# Mutating a minibinder against myotrophin

The target is myotrophin from Dinophyceae, or possibly one domain of it: MDKVAKQLDKGTDINVQDCMGETPLFWAVTGEAVDYLVREGAEIEHRNSLCGCSAFYKFASQGQHKTLKALARHLKKAGVLDKYVDEASSITQRSPLHAAAHNGFVHTVKELLSMGADKDMQDYLGKTALDLARNRGFEEVLRC

The starting binder: MDKEAKAIYIAFLLWRKKSQKQFKELRKKAKNKKGYEMLEDIDDEMYKDMRKEFEKLLKELEK

A model of the two together, with the target as the first chain:
């Protein structure tokens, strides 16, 4: 209680960055938190300095399908969702679908496919998201 | 500012102090090898653990 009140008294910048260049939006744990942060001015297109990754990409890679869905609504309202659905990491050329599949996040894979993610994209080694899931043994992802 | 957004913001400020050591280790590993694919894989695993700790911190702040 005292620690929370003390931090609130210092004023806020909702887009403050950590050493990885990430903002509070990147660390939302619920779709409602995404909505609250966006209402308070969170930059939905911000990219970290670690890999140039958006919060959309990070939510996909971490299996955060509820925050991903909420962020997708805001990106769609802003007219830019298509920019992010298939946007590949500049490092590995992995799309959000690759990242979710590589980590076995079935619900996130399903959400991305429902958004129109291109299942046939290839990463820098020529691998599709399905190939990554198969190599890792994620059978439930393979049935998507 | 929404109460829930402020709680996430404060948890983030506290967490970013704790995460600096982990970030420095990631940068060293990226320098020492063809680290792009490894960096994304290590980032995912460390991020998973960090997220669990962040969620604990957020719950403690809400008490």
């Amino acid at each position: 209680m005292d620690k929370v009140a003390k931090q609130l008294d210092k004023g806020t910048d909702i887009n403050v960055q950590d050493c990885m260049g990430e903002t509070p939006l990147f660390w939302a744990v619920t779709g409602e938190a995404v909505d609250y942060l966006v209402r308070e001015g969170a930059e939905i297109e911000h990219r970290n300095s670690l890999c140039g990754c958006s919060a959309f990409y990070k939510f996909a890679s971490q299996g955060q399908h509820k925050t991903l869905k909420a962020l997708a609504r805001h990106l769609k309202k802003a007219g830019v969702l298509d920019k992010y659905v298939d946007e590949a990491s500049s490092i590995t050329q992995r799309s959000p679908l690759h990242a979710a599949a590589h980590n076995g996040f079935v619900h996130t894979v399903k959400e991305l496919l429902s958004m129109g993610a291109d299942k046939d994209m290839q990463d820098y080694l020529g691998k599709t998201a399905l190939d990554l899931a198969r190599n890792r043994g994620f059978e439930e992802v393979l049935r998507c | 500012m929404d109460k829930e957004a402020k709680a996430i913001y404060i948890a983030f400020l506290l967490w970013r102090k704790k995460s600096q050591k982990q970030f420095k280790e990631l940068r060293k590993k990226a320098k020492n090898k063809k680290g792009y694919e490894m960096l994304e894989d290590i980032d995912d695993e460390m991020y998973k653990d960090m997220r669990k700790e962040f969620e604990k911190l957020l719950k403690e702040l809400e008490k």

All structures and binding outcomes here are computed predictions, not measurements.

1. What happens with W15F in the binder's first helix, where tryptophan rests on target W27, and Y36P in its second, where tyrosine meets target I91? This variant is expected to be a stronger binder than the start and becomes the running best. F15 keeps the W27 contact, while P36 touches both I91 and target Y124. A compact, rigid proline may suit that spot, though either mutation could be responsible.

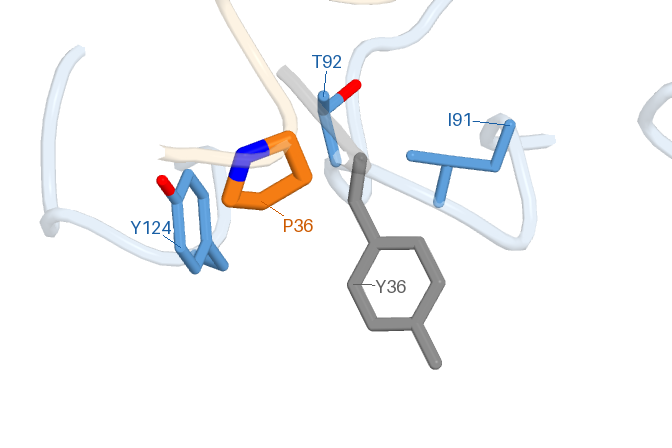
Y36P beside target I91, T92 and Y124, with the old side chain gray, the new one orange and target residues blue. In every panel, a dashed line is a polar contact in that particular model; a bond that most other predictions lack is treated as absent in the text.

2. In the first helix, Q20 lies against target C19, so what does the shorter polar side chain of Q20T do? Predicted binding is about the same, and the mutation is not kept. Threonine still reaches C19, which suggests that this contact does not need glutamine's length.

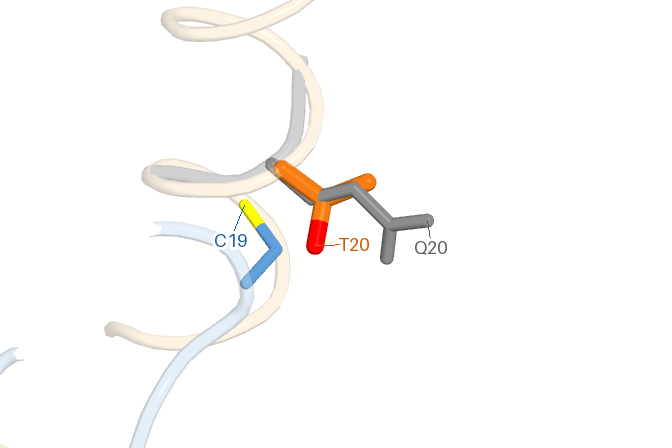
Q20T next to target C19.

3. How does P36E fare, replacing the proline that touches target I91 and Y124? It is predicted to bind worse than the running best and is dropped. Glutamate retains I91 but loses Y124, as does the starting tyrosine by comparison with proline. A flexible, charged side chain probably suits these largely nonpolar neighbours less well than proline's ring.

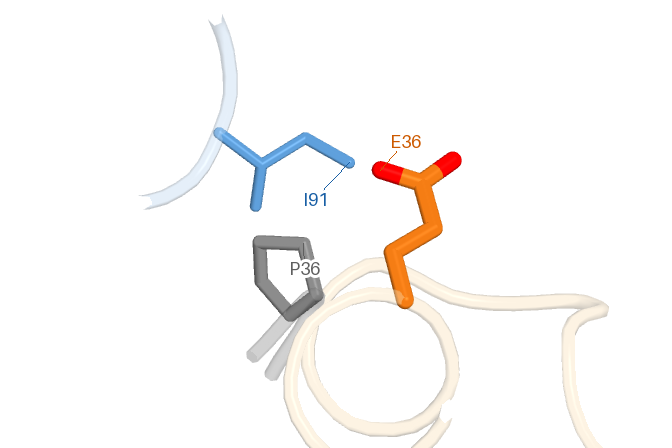
P36E near target I91, with the old binder laid onto the new pose.

4. What follows from L14E, R51K and F54M together? In the first helix, L14 touches target V4. In the second, F54 rests on target W27, while R51 lies against W27 and hydrogen-bonds to target Q64 and the backbone of F26 and A28. The result is expected to be a weaker binder, so the running best stands. E14 has no lasting target contact, K51 retains only the Q64 bond, and M54 stays on W27. Lysine may be unable to replace arginine's spread of hydrogen-bond donors, but the loss at position 14 could matter too.

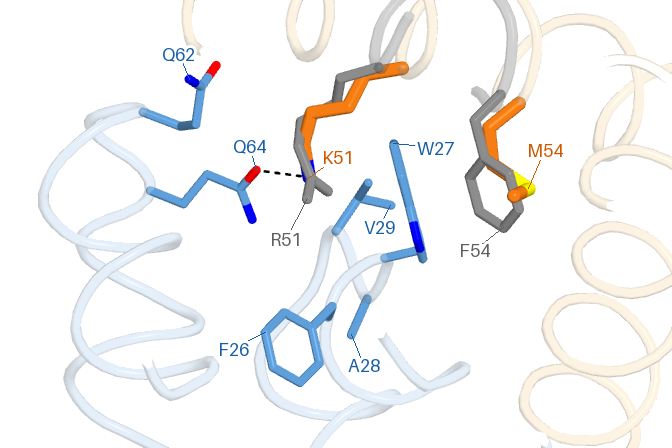
R51K and F54M among target F26, W27, A28, V29, Q62 and Q64.

5. What about A5I, F12L and D44Q? In the first helix, A5 touches target Y36, and F12 nestles among target V16, Q17, D18, E22, T23, P24 and W27. In the second, D44 hydrogen-bonds to target Q62 and N103. The model has this variant binding worse, and it is set aside. I5 additionally reaches target A33 and L37, Q44 trades N103 for the backbone of target S61, and L12 loses V16, Q17 and E22. Leucine may underfill the phenylalanine site, although its effect is not isolated.

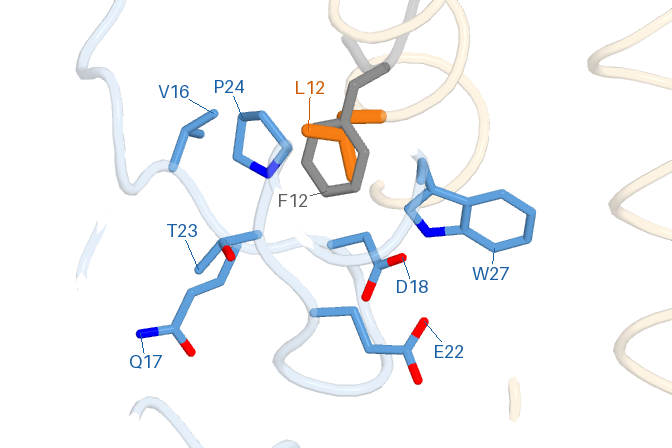
F12L with target V16, Q17, D18, E22, T23, P24 and W27.

6. D43, in the second helix, touches target L50 and forms a salt bridge with target K58, so what comes of removing its charge with D43N? Binding is predicted to be essentially unchanged, and the running best keeps aspartate. Asparagine only grazes either residue, so the salt bridge seems to contribute little overall.

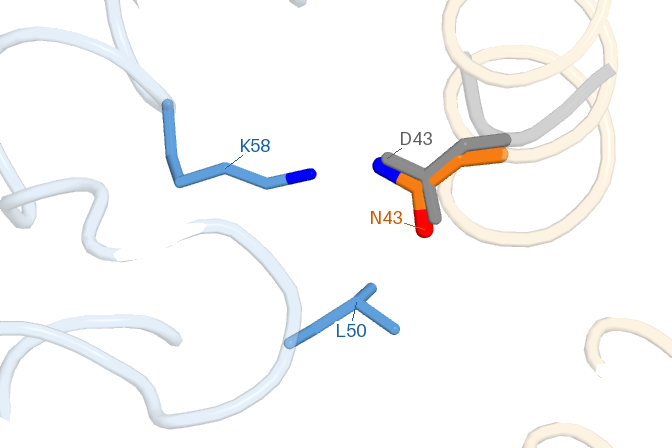
D43N near target L50 and K58.

7. What is the effect of R51W, which puts an aromatic ring where arginine touches target W27 and bonds to target Q64 and the F26 and A28 backbone? This variant is expected to be a weaker binder and is not carried forward. Tryptophan lies against target W27, A28, V29 and Q64 but makes none of those hydrogen bonds. As with lysine earlier, the backbone bonds are gone, and nonpolar contact apparently does not make up for them.

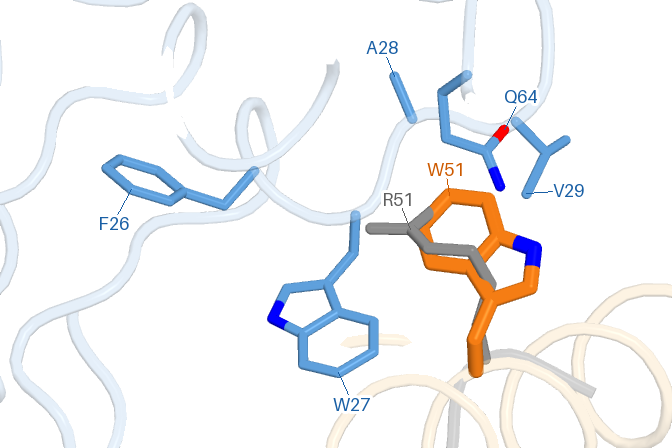
R51W among target F26, W27, A28, V29 and Q64.

8. How do I10V and E40M work out? I10, in the first helix, touches target V4, while E40, in the second, lies against target I91 and T92 and hydrogen-bonds to target Y57, S89 and T92. The prediction is for similar binding, and neither mutation is kept. V10 touches V4 and adds target L8, and M40 stays against I91 and T92 without the hydrogen bonds. Those bonds may be dispensable, or valine's added contact may offset their loss.

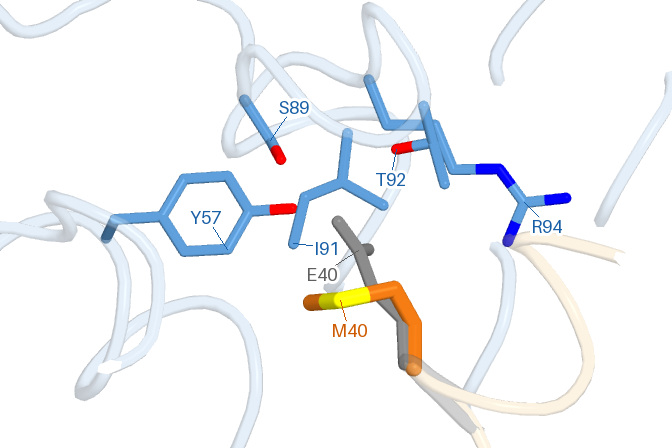
E40M with target Y57, S89, I91, T92 and R94.

9. What do F12L, Q20E and R51G do in combination? F12 fills the site running from target V16 to W27, Q20 touches target C19, and R51 bonds to target Q64 and the backbone around W27. The variant is predicted to bind far worse and is discarded. It cannot be placed reliably on the target, so its contacts are unknown. Shrinking F12 while removing R51's side chain plausibly weakens both helices' hold, and glycine can also destabilize a helix, but no single cause can be assigned.

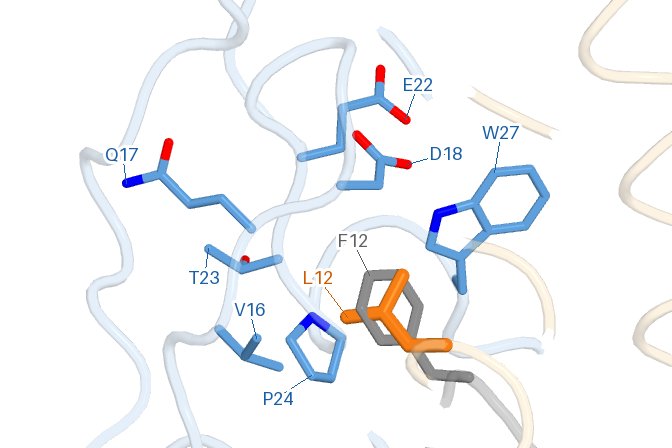
F12L with target V16, Q17, D18, E22, T23, P24 and W27.

10. What if D43I puts a branched, nonpolar side chain in place of the aspartate that meets target L50 and K58? This is expected to be a much stronger binder, and it becomes the running best. Isoleucine only brushes target L50 and I91, so its own contacts do not explain the gain. Nearby, binder M46 now touches target M20, and the side chains of binder D44 and Y47 gain hydrogen bonds to target Q62 and N48. Since asparagine made no difference, losing the charge seems insufficient, and a nonpolar residue may instead help the helix settle.

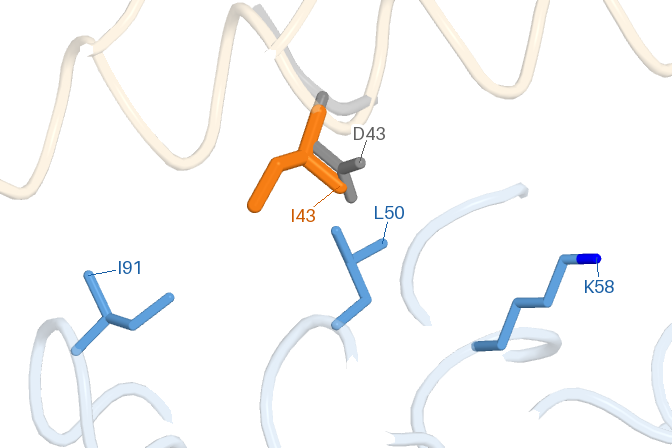
D43I near target L50, K58 and I91.

11. L13, in the first helix, touches target Q7 and V16, and D44 hydrogen-bonds to target Q62 and N103, so where do L13V and D44H lead? They leave predicted binding about level with the running best and are not adopted. V13 retains only Q7. H44 keeps a bond to Q62 and lies against N103 and target F105, so its ring may compensate for the lost N103 bond.

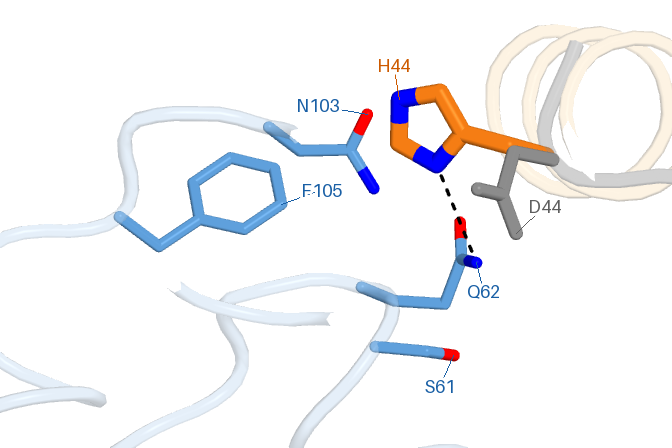
D44H among target S61, Q62, N103 and F105.

12. What happens with Y9K, E37F and D41H? In the first helix, Y9 covers target T12, D13, I14 and V16 and bonds to the D13 backbone. In the second, E37 forms a salt bridge with target R94 and touches target Y124, while D41 hydrogen-bonds to target H102. No clear change in binding is predicted, and the running best stays. K9 pairs with target D9 and bonds to the T12 backbone, F37 spreads over target T92, R94, Y124 and L125, and H41 makes no consistent contact. Gains and losses may cancel.

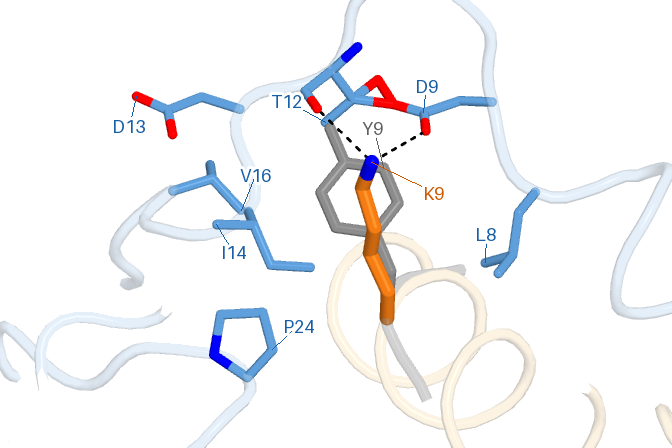
Y9K with target L8, D9, T12, D13, I14, V16 and P24.

13. How does E37L alone compare, replacing the glutamate that meets target R94 and Y124? It is predicted to bind worse and is left behind. Leucine touches only target T92. It gives up both the salt bridge and the Y124 contact, whereas phenylalanine kept contact with both residues, so leucine may simply offer too little in return.

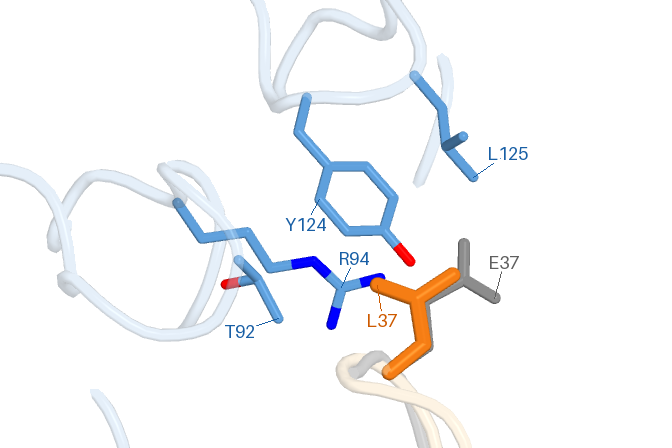
E37L near target T92, R94, Y124 and L125.

14. What do K6R, I8T and E37A bring? In the first helix, K6 touches target L8 and I8 touches target A33 and L37, while E37 in the second still meets target R94 and Y124. The variant is expected to be a stronger binder, and all three mutations enter the running best. R6 stays on L8, T8 keeps only L37, and A37 keeps Y124 without the salt bridge. Binder A5 gains target L37 and binder Y9 gains target P24, so a smaller residue at position 8 may let the helix sit closer, though no mutation can be credited alone.

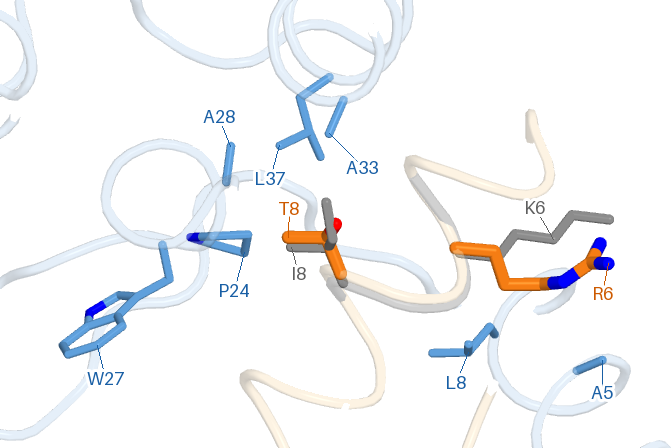
I8T and K6R among target A5, L8, P24, W27, A28, A33 and L37.

15. What results from L13M, Y47I and E55D? L13 now only skims target V16. In the second helix, E55 touches target V29, and Y47 hydrogen-bonds to target E22 and N48 while lying against target W27, L50, K58 and Q62. Predicted binding is far worse, and the variant is rejected. M13 rests on V16 and D55 hardly reaches V29, while I47 retains only Q62. Losing tyrosine's broad ring and hydroxyl is the likeliest cause, although it is not tested separately.

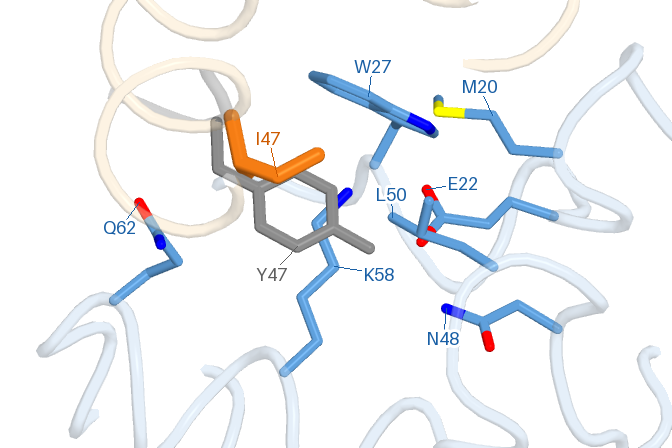
Y47I with target M20, E22, W27, N48, L50, K58 and Q62.

16. How does the larger ring of F12W fare where phenylalanine sits among target V16, Q17, D18, E22, T23, P24 and W27? It is expected to be a much weaker binder, so F12 stays. Tryptophan hydrogen-bonds to the V16 backbone but no longer rests against V16 or Q17, and the contacts of the binder's N-terminus rearrange. The extra bulk probably displaces the first helix. Together with the leucine variants, this suggests a site closely matched to phenylalanine.

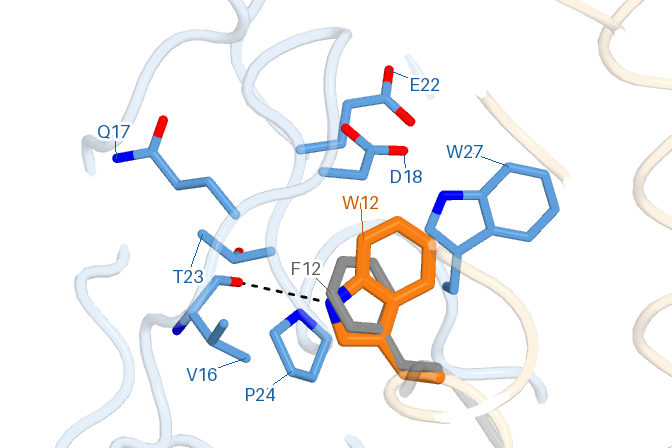
F12W with target V16, Q17, D18, E22, T23, P24 and W27.

17. L39, in the second helix, touches target I91, so what does its isomer do in L39I? Binding is predicted to stay about the same, and the mutation is not kept. Isoleucine makes no persistent target contact, which suggests that leucine's contact is a minor one.

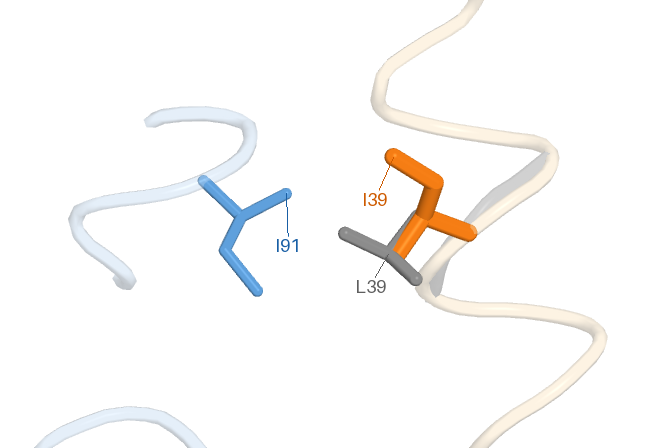
L39I near target I91.

The overall best is variant 14, which carries K6R, I8T, W15F, Y36P, E37A and D43I. It has a confidently modelled interface and is predicted to bind far better than the start.

Its sequence: MDKEARATYIAFLLFRKKSQKQFKELRKKAKNKKGPAMLEDIIDEMYKDMRKEFEKLLKELEK

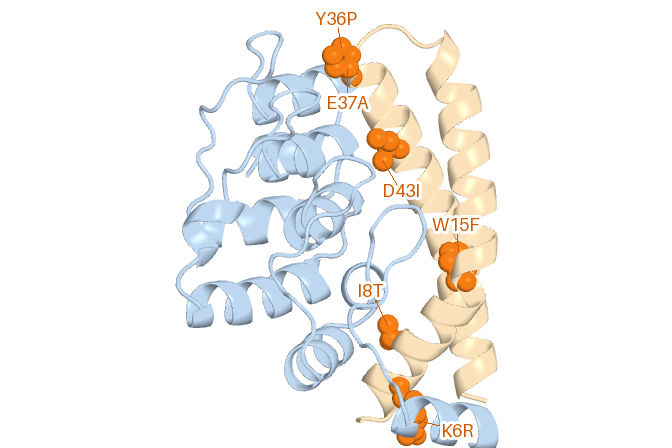
The whole final complex, with the target pale blue, the binder pale orange and side chains that differ from the start as orange spheres.

What does this target want from a binder? The predictions favor an interface built around target W27, which binder F12, F15, Y47, M50 and F54 all touch. Position 12 appears to need phenylalanine: tryptophan is strongly disfavored, and leucine appears only in variants predicted to bind worse. Position 47 seems to want tyrosine, offering both a ring and a hydrogen-bonding tip, though the evidence comes from combined mutations. Arginine is preferred at 51, even though only its contact with target Q64 persists in the final model.

Along the rest of the second helix, the predictions favor proline at 36 against target I91 and Y124, and isoleucine at 43, the largest single gain despite little direct contact. Alanine at 37 is favored in company with R6 and T8, while positions 20 and 39 tolerate the conservative changes tried. They argue against glutamate at 36, leucine at 37, resizing F12, and replacing Y47 or R51. Salt bridges to target K58 and R94 need not be preserved, as the best design does without both.